# Residue replacements in a minibinder against a Neisseria AhpC/TSA family antioxidant

The target is an AhpC/TSA family antioxidant protein from Neisseria, possibly a single domain of it. The binding site is a surface of helices and loops, approached by a helical minibinder of 65 residues.

Target sequence: MMKKLMMLLAAVCAAQVPAADLQDWKSSKPQNFRALPGQVKVVNIWATWCAPCRKEMPAMSAWYQKQDKKKVSLVGVAIDKRESIGQFLQKTPVVYPVWHYSGNDSRAFMKTLGNQFGGVPYTVVYADKCDKRQNIAGEVNAAKLDEAVKAVRMQCKLG

Starting binder: MTLEERLKAALREFAEFVREYGGNVEQAENFRRSYELYERGEIEDEAAEEMMEQMEEMMEAYLAQ

Predicted structure:
């Protein structure tokens, strides 16, 4: 009962909970989704051991390079330990920001993003001050990302 | 048990759980494909431990609901 109430409060107050648990993977500096510059925010949850996550990353890098950074932000949030993230990115770099979830309850974190069972890869596309979102369970590609961004722009009346 | 044996057992348990409780069949396949990366030496031992933890957490999340 208290656990469910706390989850509802966390969902309502998402800006208060995740900031301490999100860090730039390399510098460890705290991060916040609201500080992302794009009007539409694409948050991709992944892990270094996740084969479909690894498969989609080159396409996401190429897609991100074509975006107007004032209109679209992409961030990859790894649920792995920092050491694993560093080892992987040394061999397979991406061109978009990568953050580390440094908390101890990734399931609760992923639920705040609509990922009820905690599967990866998972992508949420949204805009601040808009209750419309696009949630994508599983692999993405450029077409799916374009489609989700367009949907959010239309639903949230962005230009 | 070796890490490889533990990972195989975890995969089998997760696959059986999904079949029994109607979980996400795609996610079971994703873990199996990720295990193949471990077999090829493309996943470090620490990351393989994290994979097993994720399978356990997902099963717990389903049962808690």
């Amino acid at each position: 009962m208290m656990k469910k109430l706390m989850m509802l409060l966390a969902a309502v107050c998402a800006a208060q909970v995740p900031a301490a648990d999100l860090q730039d993977w390399k510098s460890s500096k705290p991060q916040n989704f609201r500080a992302l510059p794009g009007q539409v925010k694409v948050v991709n949850i992944w892990a270094t051991w996740c084969a479909p996550c690894r498969k989609e990353m080159p396409a996401m890098s190429a897609w991100y390079q074509k975006q107007d950074k004032k209109k679209v932000s992409l961030v990859g949030v790894a649920i792995d330990k920092r050491e694993s993230i560093g080892q992987f990115l040394q061999k397979t770099p991406v061109v978009y920001p990568v953050w580390h979830y440094s908390g101890n309850d990734s399931r609760a974190f992923m639920k705040t993003l609509g990922n009820q069972f905690g599967g990866v890869p998972y992508t949420v596309v949204y805009a601040d001050k808009c209750d419309k979102r696009q949630n994508i369970a599983g692999e993405v590609n450029a077409a799916k990302l374009d489609e989700a961004v367009k949907a959010v722009r239309m639903q949230c009346k962005l230009g | 048990m070796t890490l490889e044996e533990r990972l195989k057992a975890a995969l089998r348990e997760f696959a059986e759980f999904v079949r029994e409780y109607g979980g996400n069949v795609e996610q079971a396949e994703n873990f199996r494909r990720s295990y193949e990366l471990y077999e090829r030496g493309e996943i470090e031992d620490e990351a393989a431990e994290e994979m097993m933890e994720q399978m356990e957490e997902m099963m717990e999340a389903y049962l808690a609901q």

On the target, the site includes the stretch from W49 to K55, the loop from I79 to K81, a helix bearing S106 and R107, and the loop from Q116 to V120. The binder meets it mainly through helices 2 and 3.

All structures here are predicted, and each effect comes from comparing computed interfaces rather than from measurement. Every variant is built on the running best and compared with it.

## L37A, A47G and E57D

The first variant shortens three binder residues. L37 rests against target A51 and R54, A47 grazes target T48, W49 and S84, and E57 hydrogen-bonds to target S106. In silico, these replacements should lower affinity for the target.

A37 scarcely reaches its partners, G47 only brushes target W49, and D57 trades its hydrogen bond for a backbone one with target R107. Binder S34, E42 and E50 also lose contacts. Reduced packing may be responsible, but no single replacement can be blamed. The starting design stays.

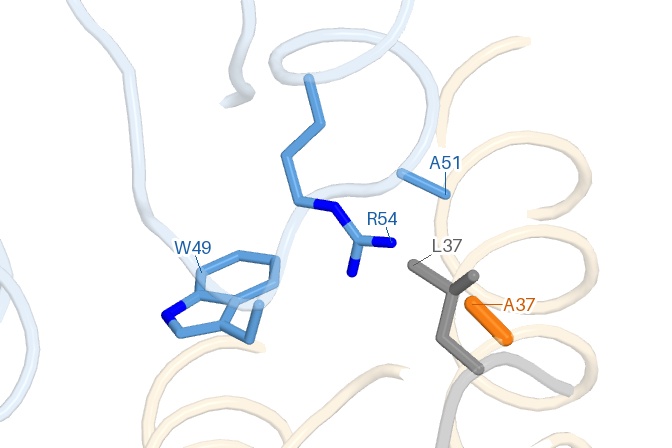
L37A beside target W49, A51 and R54, with the old side chain gray, the new one orange and target residues blue. In every panel, a dashed line is a polar contact in that particular model; only those that persist from model to model count as bonds in the text.

## R33M, E42F and I43S

Binder R33 forms a salt bridge with target E139 but lies near the like-charged target K55. E42 holds target R54 through a salt bridge and a backbone hydrogen bond, and I43 leans on target W49. For these three replacements, the model expects binding to fall sharply.

The variant cannot be placed reliably on the target, so its contacts are unknown. Removing charge pairs and hydrophobic packing together may be too much. The starting design is kept.

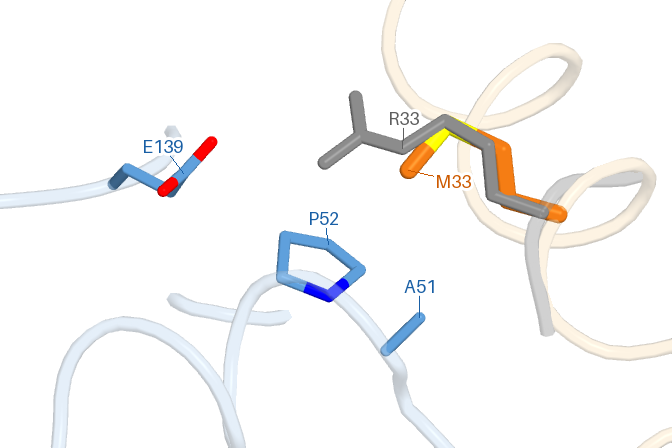
R33M near target A51, P52 and E139, with the variant laid onto the earlier design's pose.

## R33E

This replacement reverses the charge of binder R33, which sits on helix 2 between target K55 and E139. If R33E is made, the binder is predicted to bind better.

E33 gives up the bridge to target E139 and forms one with K55. Turning that repulsion into attraction apparently outweighs the loss. This variant becomes the running best.

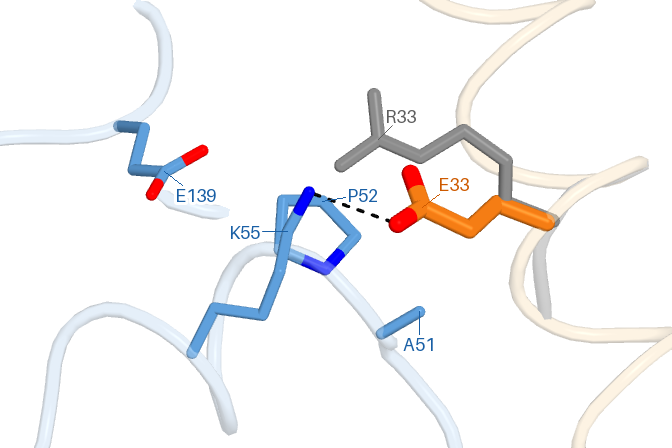
R33E among target A51, P52, K55 and E139.

## G23V

Binder G23 lies in the loop before helix 2 and has no lasting target contact. On a quick computed pass, G23V seems to hurt binding.

V23 also stays clear of the target, while binder Q27 gains packing against target G119. These contacts do not explain the decline, and the replacement is dropped.

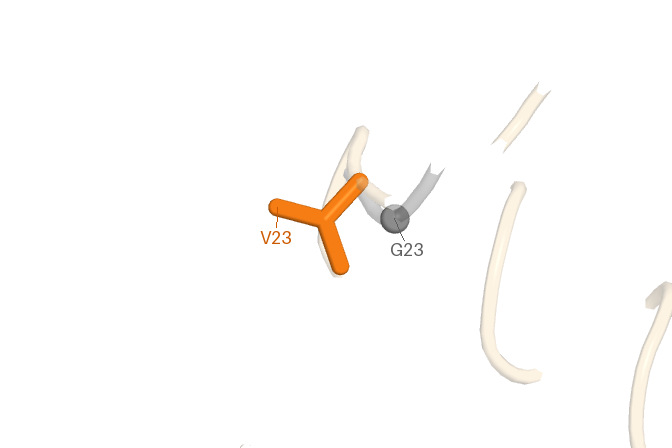
G23V, with no target residue close enough to be drawn.

## E57D

In the running best, E57 on helix 3 only brushes target S106 and R107. The short version for E57D: likely no change in predicted binding.

D57 keeps the charge and a faint contact with target R107. So marginal a contact probably leaves little to lose. E57 stays.

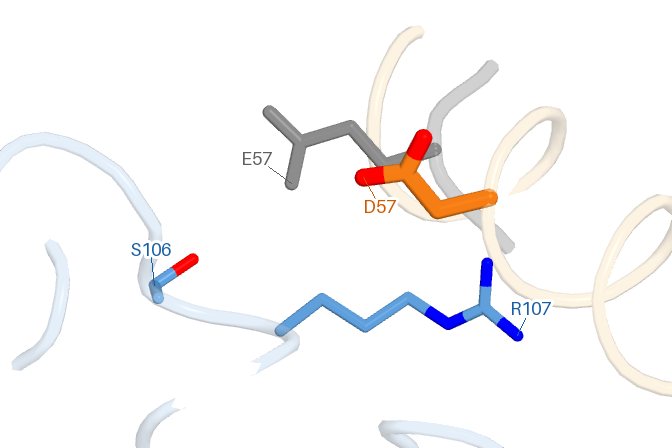
E57D beside target S106 and R107.

## E46Y and A47L

On helix 3, binder E46 is near the like-charged target E83, and A47 grazes target T48, W49 and S84. In silico, E46Y with A47L should greatly lower affinity.

No dependable complex emerges. The larger side chains may crowd this edge of the site, though their effects cannot be separated. Neither is kept.

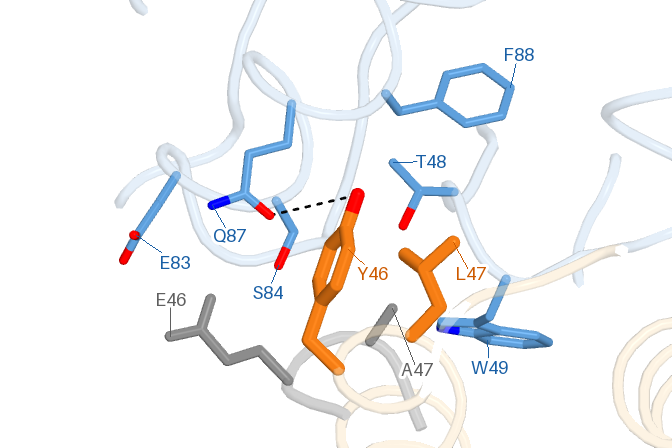
E46Y and A47L near target T48, W49, E83, S84, Q87 and F88.

## N24F, E26I and N30A

Binder N24, in the loop, and E26, on helix 2, make no persistent target contact, while N30 lies against target P52. For this trio, the model expects binding to rise.

F24 now meets target F117, A30 keeps the contact with P52, and I26 remains unengaged. Binder Q27 also settles against target G119. Added nonpolar packing is a plausible reason, but the gain belongs to the group. All three enter the running best.

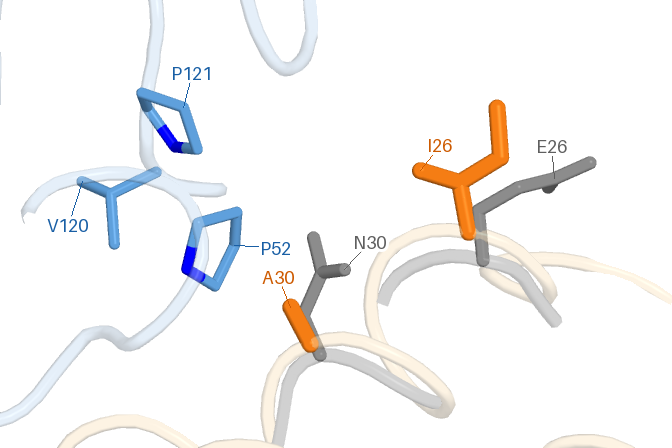
N30A and E26I near target P52, V120 and P121.

## Q54H

Binder Q54, on helix 3, rests on target W49 and hydrogen-bonds to the backbone of target G118. If Q54H is made, the modelled binder will bind better.

H54 preserves both interactions, and binder E50 gains a hydrogen bond to target S84. Histidine's flat, rigid ring may fit the tryptophan better while still offering a polar nitrogen to the backbone. H54 is carried forward.

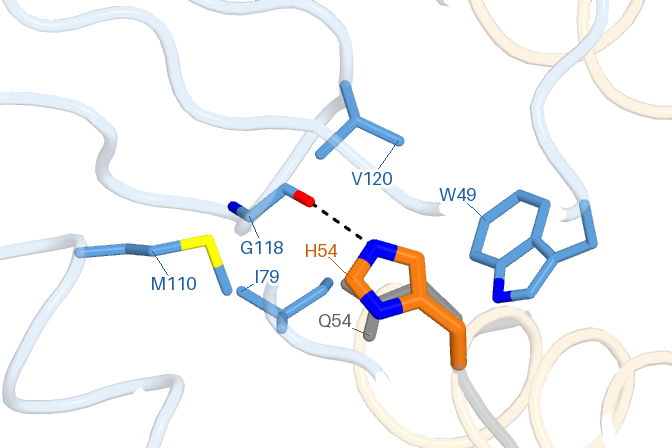
Q54H among target W49, I79, M110, G118 and V120.

## E46I, A61L and Q65M

Binder E46 now has no stable contact, and A61 nestles against target R107 and F117. The terminal Q65 touches target F117 and hydrogen-bonds to Q116. A quick computed pass suggests that these replacements hurt binding.

I46 reaches target K81 and binder E57 meets target R107. However, L61 retains only target F117, and M65 keeps F117 but loses the hydrogen bond. The losses may outweigh the added packing. The running best is unchanged.

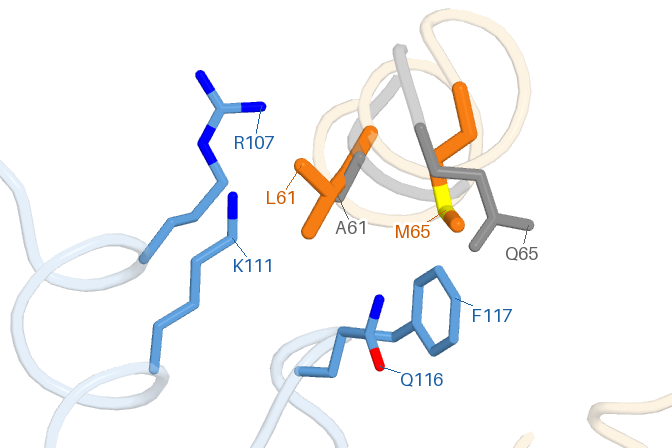
A61L and Q65M beside target R107, K111, Q116 and F117.

## E33R

Binder E33, paired with target K55, returns to arginine. The short version for E33R: likely worse binding, by prediction.

R33 regains the bridge to target E139 and touches P52, but again puts positive charge near K55. This mirrors R33E and supports K55 as the more valuable partner. E33 stays.

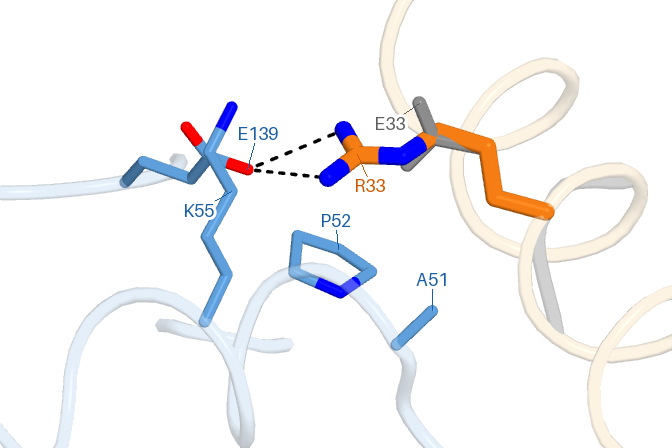
E33R among target A51, P52, K55 and E139.

## A61K

Binder A61, late in helix 3, sits against target R107 and F117. In silico, A61K should lower affinity by a large margin.

K61 loses target F117 and only skims R107. A long, positive side chain probably fits poorly in a close contact beside an arginine. A61 is retained.

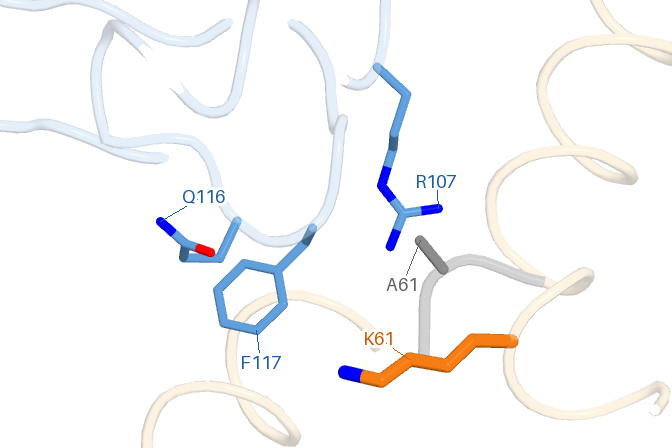
A61K near target R107, Q116 and F117.

## F31I

Binder F31, on helix 2, lies against target W49. For F31I, the model expects binding to fall.

I31 still touches the tryptophan, and binder H54 gains target V120. But binder Q27 loses target G119 and its hydrogen bond to the V120 backbone, and binder M58 loses target F117. The aromatic ring may position its neighbors in a way that branched isoleucine cannot. F31 stays.

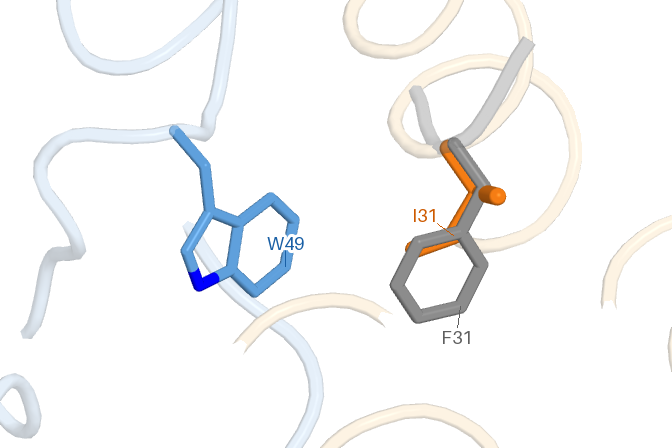
F31I beside target W49.

## E44I

Binder E44, in the loop before helix 3, lightly touches target Q87 and K91. If E44I is made, the binder is expected to bind about equally well.

I44 rests against target Q87, but this peripheral contact seems to add little. It is not adopted.

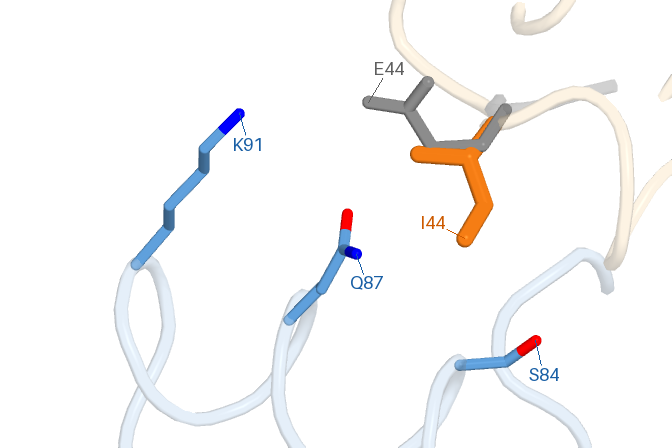
E44I near target S84, Q87 and K91.

## F24V

The binder's loop residue F24 contacts target F117. On a quick computed pass, F24V seems binding-neutral.

V24 still reaches target F117, although binder S34 loses its packing against target W49. A smaller hydrophobic side chain appears sufficient here. The running best keeps F24.

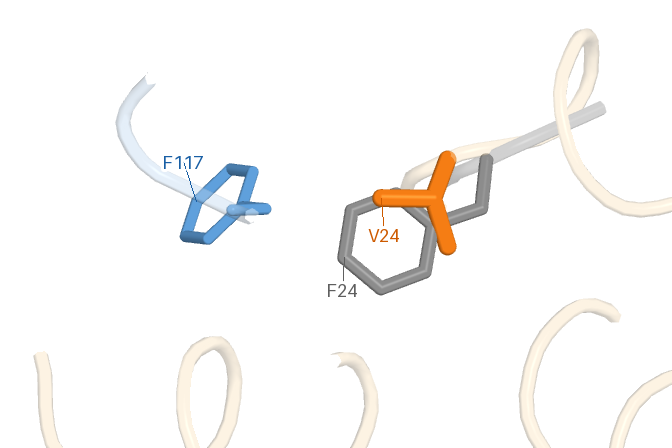
F24V beside target F117.

## E33K and A61D

Binder E33 pairs with target K55, and A61 touches target R107 and F117. The short version for E33K with A61D: the prediction is weaker binding.

K33 loses the salt bridge and merely grazes target A51. D61 bridges to target R107 and K111, and binder E57 gains R107, but positions 58, 61 and 65 all lose target F117. The new charge pairs apparently cannot offset the losses at both places. Neither replacement is kept.

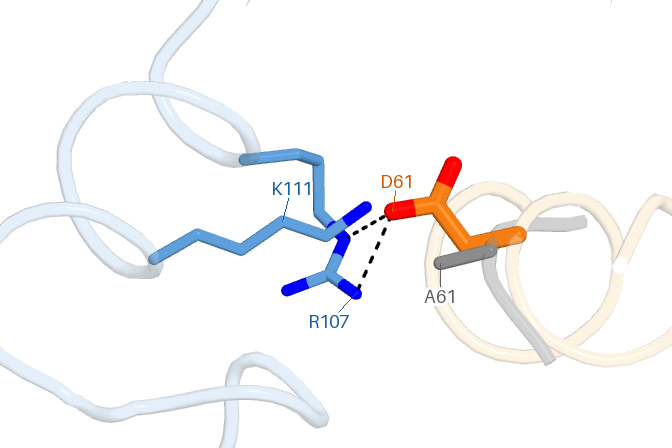
A61D beside target R107 and K111, with the old binder laid onto the new pose.

## G23V and A47G

Binder G23 has no lasting contact, and A47 grazes target T48, W49 and S84. In silico, G23V with A47G should raise affinity.

V23 remains away from the target, and G47 only brushes target W49. Binder S34 loses packing against W49, and binder E50 loses its packing and hydrogen bond with target K81. The contacts do not explain the gain. Both replacements appeared earlier in variants that fared worse, so their value may depend on the surrounding sequence. This variant becomes the running best.

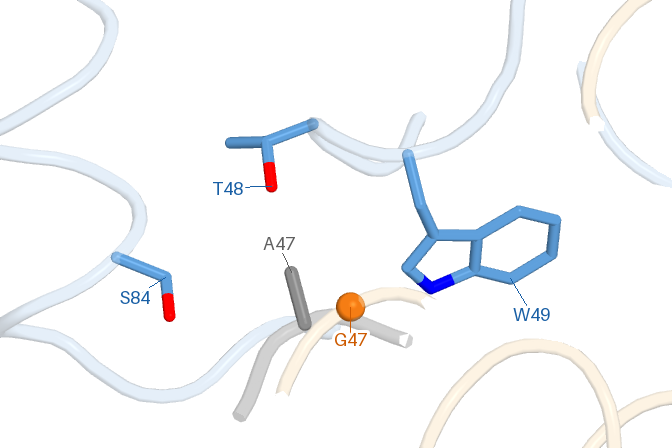
A47G near target T48, W49 and S84.

## The resulting design

The best design overall carries G23V, N24F, E26I, N30A, R33E, A47G and Q54H. Its modelled interface is confident, and it is predicted to bind far better than the start.

Final binder: MTLEERLKAALREFAEFVREYGVFVIQAEAFRESYELYERGEIEDEGAEEMMEHMEEMMEAYLAQ

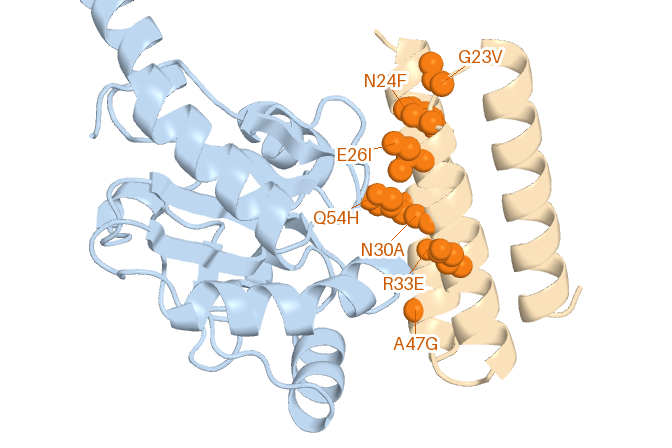
The whole final complex, with the target pale blue, the binder pale orange and side chains that differ from the start as orange spheres.

## What this target wants from a binder

The predictions favor nonpolar packing around two target aromatics. Target W49 is met by binder F31, I43, M51 and H54, with phenylalanine preferred over isoleucine at 31 and histidine over glutamine at 54. Target F117 is met by binder F24, M58, A61, Y62 and Q65. Valine serves about as well at 24, while alanine looks best among the residues tried at 61.

Around these patches, the models favor an acidic residue at binder position 33, facing target K55. They also retain binder A30 against target P52, L37 against target A51 and R54, and hydrogen bonds to the target backbone from binder Q27, S34 and H54. Binder positions 44 and 57 tolerate the replacements tried alone.

The predictions argue against positive charge at binder positions 33 and 61, against enlarging 46 and 47 together, and against changes that give up packing around target F117.